Student: What chemical problem does this site pose?

Tutor: The target, a bacterial dihydroneopterin aldolase/epimerase domain-containing protein, offers a strand edge beside a helix. A binder has to satisfy backbone hydrogen bonds there while accommodating a mix of aromatic and charged side chains. All the structures and binding effects we discuss are computed, not measured.

Student: The target sequence is: MEYLRLKGISRRVHIGLGSEKLKRVRIVVDVEMGVDAGEIGKTDDLSKGIDYRELHKEIFEEMDGEYTTIEALGYHIFQRIKDKFSPQHLSVIVKKPYPPLEGEVESAEVEFRL

The starting minibinder is: RRITVRATWRAGGEELVLELELDEEELREVLPAEPFRAFVEAMGASAEAFLREKAELEAYVAEVRRRRAS

Computed backbone of the complex, before any changes:
């Protein structure tokens, strides 16, 4: 089984809605996907159905949405990838970095993994 | 099929972790529930809030499991 990793996908996402829904928060997403090596047995130019560009596209499209919480974003990314690629293994981590200046929270992350 | 939900909070050299292992039915019940929403709010507040809401959420998940097991 081979793993495909897209790490450090960083974008500003609309998080924490309500009347102040204009807050855009920098979120970093890491995705690791385990795929059946038998699909690679077709040539690399014919692709076995896993295309890094398609995976990246699915993640970006989901991050364009609006979410109340980072775990809601993470869950939707997780479900979208699971439904489209049917991976044998999947890990989706969403991270919200905090400024370290005040000694407060440095980071918070949520992982969905199967 | 089981899904692991792991939440990690890091501040001041400390790391606090919540880890839940749920099947899809449990996750569908737990994710929108009040104890989970309260936990997520606590993740950004303080270590004390994190630990308090973690305990409440773990108790809630245990209750959900007991209902399903019977």
């Amino acid at each position: 089984m081979e793993y495909l990793r897209l790490k450090g996908i960083s974008r500003r996402v609309h998080i924490g809605l309500g009347s102040e829904k204009l807050k855009r928060v920098r979120i970093v997403v890491d995705v690791e996907m385990g795929v059946d090596a038998g699909e690679i047995g077709k040539t690399d130019d014919l692709s076995k159905g896993i295309d890094y560009r398609e995976l990246h596209k699915e993640i970006f499209e989901e991050m364009d949405g609006e979410y109340t919480t980072i775990e809601a974003l993470g869950y939707h990314i997780f479900q979208r990838i699971k439904d489209k690629f049917s991976p044998q293994h999947l890990s989706v981590i969403v991270k919200k970095p905090y400024p370290p200046l005040e000694g407060e929270v440095e980071s918070a992350e949520v992982e969905f993994r199967l | 099929r089981r899904i692991t939900v792991r939440a990690t909070w890091r501040a001041g050299g400390e790391e606090l972790v919540l880890e839940l292992e749920l099947d899809e039915e449990e996750l569908r019940e737990v994710l929108p529930a009040e104890p989970f929403r309260a936990f997520v709010e606590a993740m950004g507040a303080s270590a004390e809030a994190f630990l308090r809401e973690k305990a409440e959420l773990e108790a809630y998940v245990a209750e959900v499991r007991r209902r399903r097991a019977s």

How do they meet?

Tutor: The binder's first strand pairs with the target's strand from E106 to R113, while two binder helices cover the neighboring surface, including the target's E71 and Y75. Each variant is built on the best design so far and compared with it.

Student: What does E24F do in the binder's first helix?

Tutor: It is computed to be unfavorable. E24 forms a salt bridge with the target's K82, whereas phenylalanine only rests against that lysine. Nonpolar contact seems a poor substitute for the charge pair, so E24 stays.

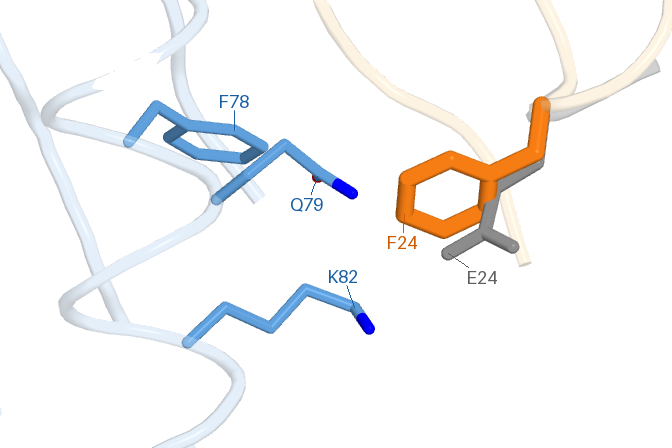
Binder swap E24F near target F78, Q79 and K82, with the old side chain gray, the new one orange and target residues blue. In every panel, a dashed line is a polar contact in that particular model; the text goes by what most predictions agree on, which may be fewer bonds.

Student: And A11E, on the first strand?

Tutor: That swap is computed to be unfavorable too. Alanine only grazes the target's E104, V105 and E106, while glutamate lies against E104. Adding negative charge to an acidic patch probably costs more than the contact returns.

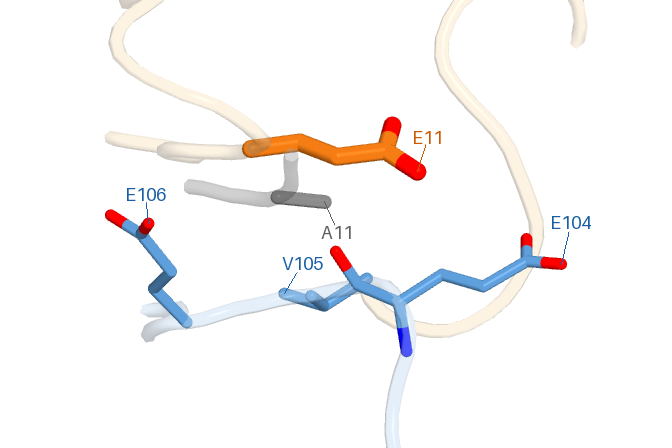
Binder swap A11E beside target E104, V105 and E106.

Student: How does I3F fare, earlier in that strand?

Tutor: It is computed to be strongly unfavorable. I3 sits against the target's F78, but with phenylalanine there is no reliable placement of the binder. The ring may be too bulky, though no dependable contacts are available to show it.

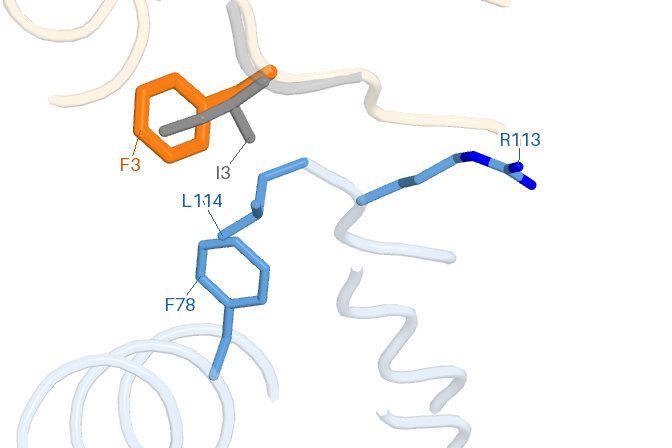
Binder swap I3F with target F78, R113 and L114.

Student: What about I3L with V40Y, in the second helix?

Tutor: The pair is computed to be highly unfavorable. Beforehand, I3 touches the target's F78 and V40 its E71; afterward, the binder's position is uncertain. Leucine changes the branching and tyrosine adds bulk, but we cannot tell which matters.

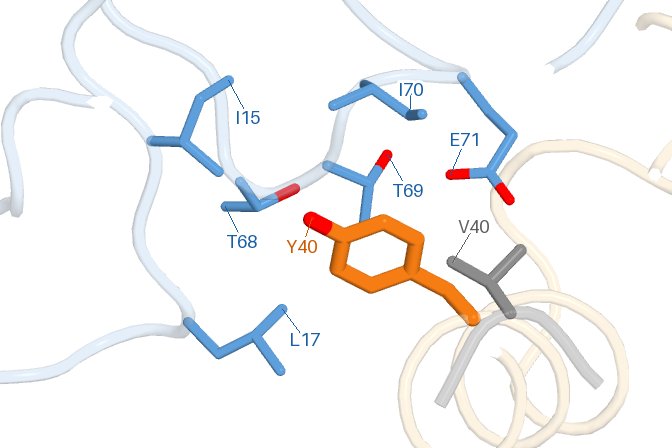
Binder swap V40Y near target L17, T69, I70 and E71.

Student: What happens with A7H, midway along the first strand?

Tutor: This variant is computed to be favorable and becomes the best design so far. Alanine hardly reaches the target's E109 and V110. Histidine lies against V110 and E71 and hydrogen-bonds to E71, so it plausibly fills spare room while giving the carboxylate a partner. Elsewhere, binder G12 gains a backbone hydrogen bond with target E104, and binder M43 loses contact with V110.

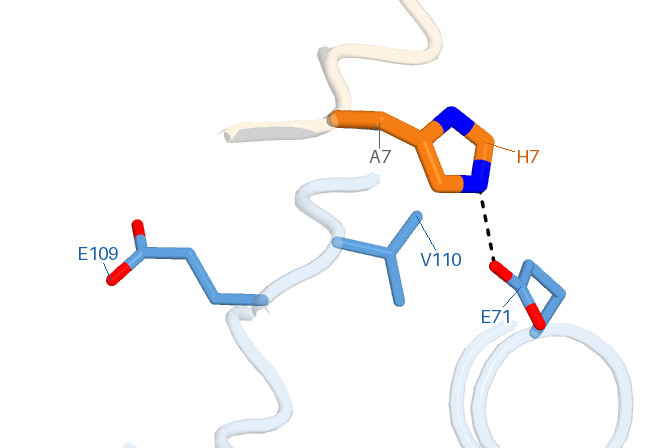
Binder swap A7H among target E71, E109 and V110.

Student: With H7 in place, what does T4D do?

Tutor: It is computed to be very unfavorable. Aspartate keeps threonine's backbone hydrogen bond with the target's R113 but no longer nestles against that arginine, and binder E19 loses its salt bridge to it. Aspartate also suits strands poorly, which may contribute. A nearby opposite charge does not guarantee a gain.

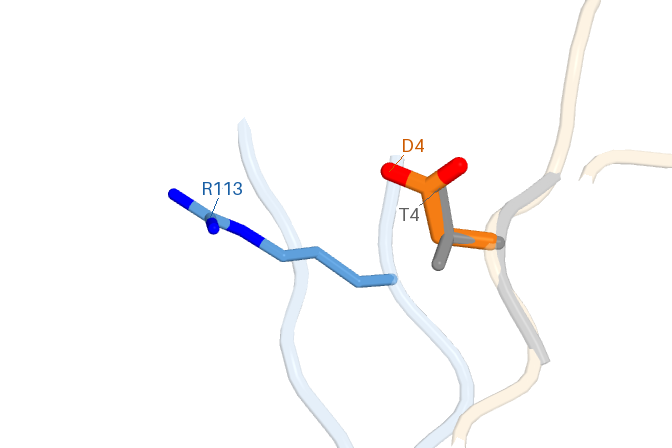
Binder swap T4D beside target R113.

Student: And T8I, further along?

Tutor: That one is computed to be about neutral, so T8 stays. Both residues lie against the target's E109 and make the same backbone hydrogen bond with it. Both branch at the beta carbon, a shape that suits strands, and the hydroxyl appears dispensable.

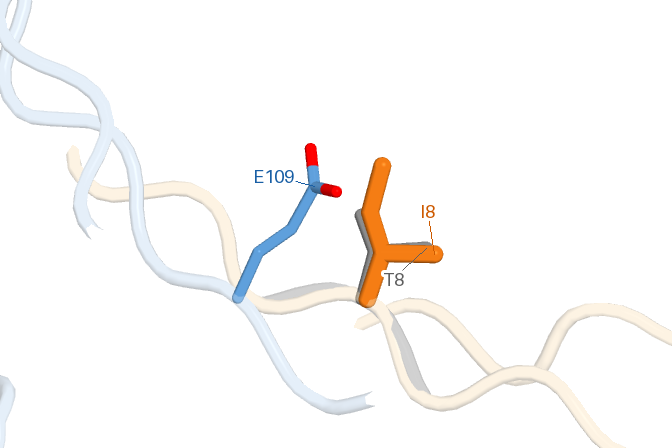
Binder swap T8I beside target E109.

Student: What comes of R6L with V40N?

Tutor: Together they are computed to be strongly unfavorable. Position 6 keeps its backbone bond to the target's E111. V40, by now touching target T69 and E71, gives way to an asparagine that touches only T69. Binder T8 also loses its packing against E109, and E19 its salt bridge with R113. Removing a positive charge near an acidic strand could hurt, as could making position 40 polar, but the effects are not separated.

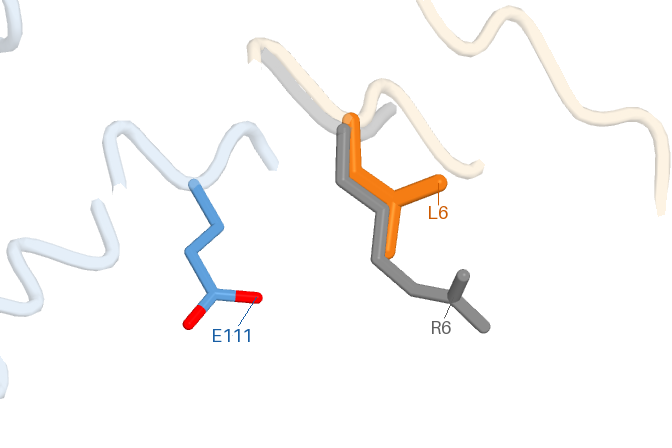
Binder swap R6L beside target E111.

Student: How about W9R on the strand with G44E in the second helix?

Tutor: This combination is computed to be favorable, and both swaps join H7 in the best design so far. Position 9 trades tryptophan's contact with target V105 for a salt bridge with E104. G44 scarcely meets the target's Y98, whereas glutamate leans on it, hydrogen-bonds to it and forms a salt bridge with K96. Binder G12 gives up its backbone bond with E104. Matching charges probably helps, though neither swap can take the credit alone.

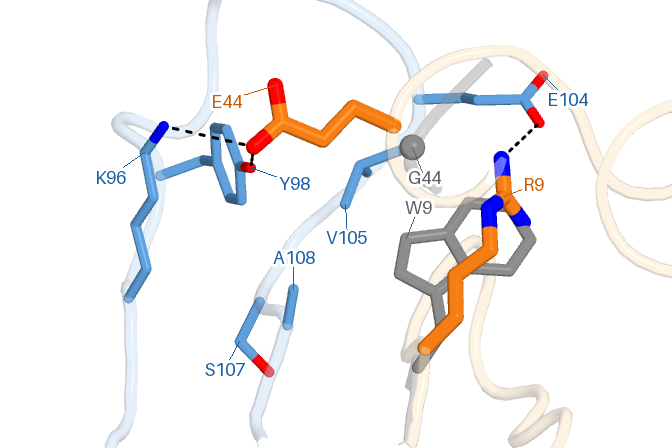
Binder swaps W9R and G44E with target K96, Y98, E104 and V105.

Student: From there, what do I3F and V5F do together?

Tutor: They are computed to be very unfavorable. Position 3 extends its reach from the target's F78 to K82 and L114 as well, and position 5 adds V110 to its contact with F112. However, binder E24 loses its salt bridge with K82. The rings may crowd the interface, so touching more of the target need not mean fitting it better.

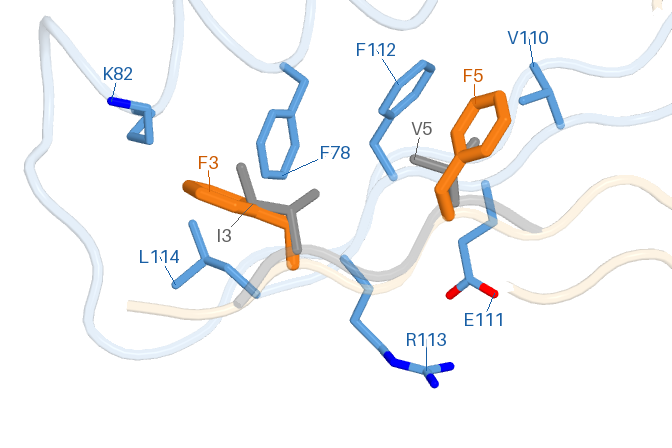
Binder swaps I3F and V5F near target F78, K82, V110, F112 and L114.

Student: And V40N with E44Q?

Tutor: A strongly unfavorable effect is computed for this variant. N40 keeps valine's contacts with target T69 and E71 and adds a hydrogen bond to E71. Q44 still engages Y98, but the salt bridge with K96 becomes a neutral hydrogen bond. Binder A11 gains contact with V105. The lost charge pair may be responsible, or the cost of taking asparagine out of water, or both.

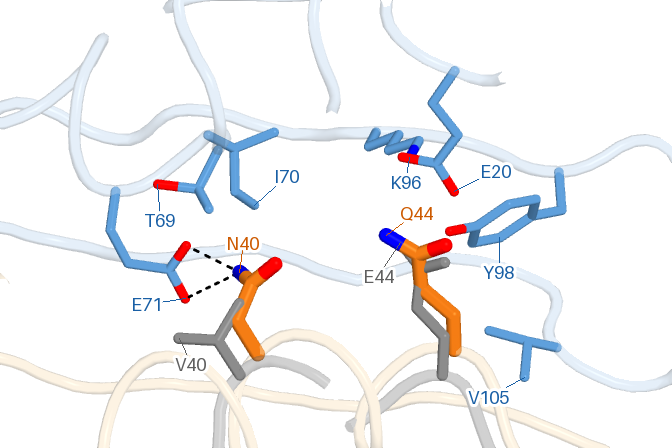
Binder swaps V40N and E44Q with target T69, E71, K96 and Y98.

Student: What does T4V do?

Tutor: It is computed to make essentially no difference, and T4 is kept. Valine preserves both the backbone bond and the packing with target R113. Set beside T4D, this suggests that an uncharged, beta-branched side chain matters more here than a hydroxyl.

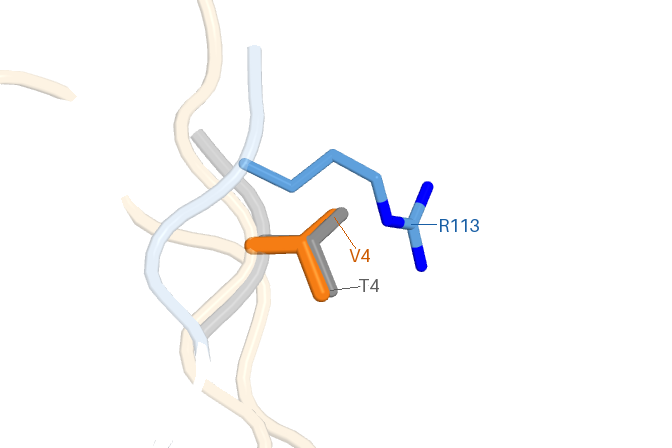
Binder swap T4V beside target R113.

Student: What about M43S, in the second helix?

Tutor: The swap is computed to be unfavorable. Methionine reaches the target's A108, while serine makes no consistent contact. Binder H7 also stops packing against E71 and V110, so methionine may help hold it in place. New contacts from binder A11 to V105 and from E24 to Q79 apparently do not compensate.

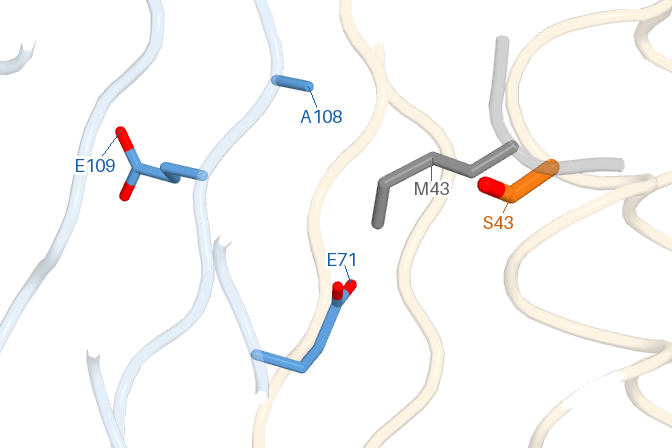
Binder swap M43S near target E71, A108 and E109.

Student: How do T4Q and R10E fare on the first strand?

Tutor: That pairing is computed to be highly unfavorable. Q4 retains threonine's contacts with target R113. E10 keeps the backbone bonds with E106 and S107, but loses arginine's salt bridge with E109 and puts negative charge near E106. Binder E19 also loses its bridge to R113, and R1 its hydrogen bond to the Q88 backbone. Repulsion is a plausible cause, although glutamine may share the blame.

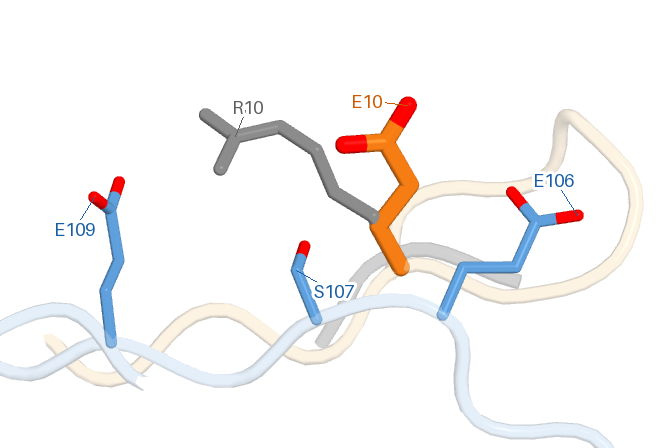
Binder swap R10E with target E106, S107 and E109.

Student: And V5D?

Tutor: Its computed effect is very unfavorable. Aspartate still sits against the target's F112, as valine does, while binder T8 loses its packing against E109. That small change in contacts explains little. More likely, a carboxylate is costly to hold against a nonpolar ring, and it weakens the strand.

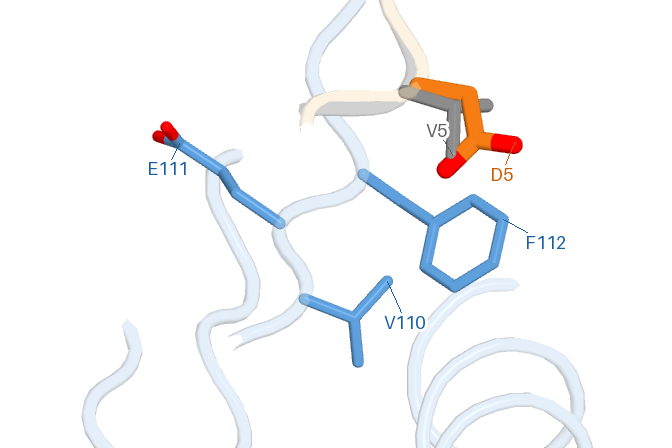
Binder swap V5D near target V110, E111 and F112.

Student: What happens with R1L and G12Y, in the loops at either end of that strand?

Tutor: These are computed to be strongly unfavorable together. In the best design so far, R1 hydrogen-bonds to the backbone of target Q88 and touches L114, while G12's backbone bonds to E106. The variant has no trustworthy docked arrangement. Leucine lacks arginine's side-chain donors and tyrosine lacks glycine's flexibility, but the cause remains unresolved.

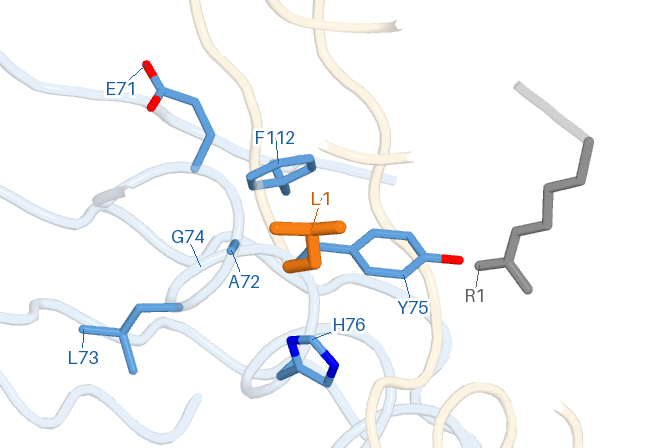
Binder swap R1L, with the variant laid onto the earlier design's pose and target E71, Y75, H76 and F112 drawn.

Student: Which design comes out best overall?

Tutor: The one carrying A7H, W9R and G44E. It is computed to be far more favorable than the start, with a confidently predicted interface. Its sequence is: RRITVRHTRRAGGEELVLELELDEEELREVLPAEPFRAFVEAMEASAEAFLREKAELEAYVAEVRRRRAS

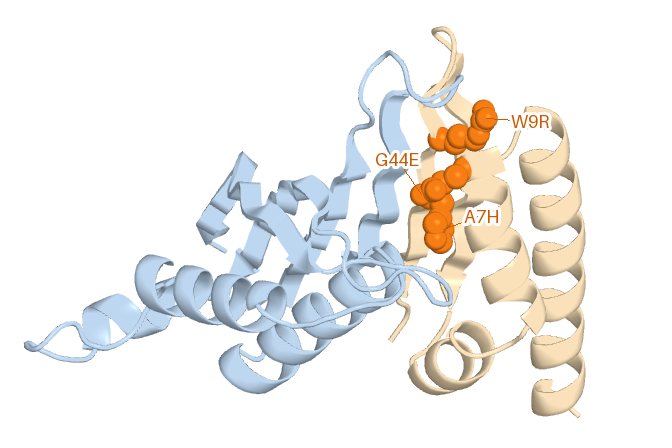
The final complex, with the target pale blue, the binder pale orange and side chains that differ from the start as orange spheres.

Student: So what does this target want from a binder?

Tutor: The predictions favor a strand paired through binder positions 4, 6, 8 and 10, with compact nonpolar I3 and V5 against the target's F78 and F112, and H7 reaching E71. Position 4 accepts threonine or valine, and position 8 threonine or isoleucine. From the helices, L27 and L31 cover target Y75, F36 and V40 meet E71, and the long M43 reaches A108.

Around that core they favor complementary charges: binder R9 and R10 for target E104 and E109, and binder E19, E24 and E44 for target R113, K82 and K96. Of these, only position 24 is changed on its own.

They disfavor aspartate at 4 or 5, glutamate at 11, phenylalanine at 3 or 24, and serine at 43. With less certainty, because the swaps come in pairs, they also argue against glutamate at 10, a ring at 5, and asparagine or tyrosine at 40.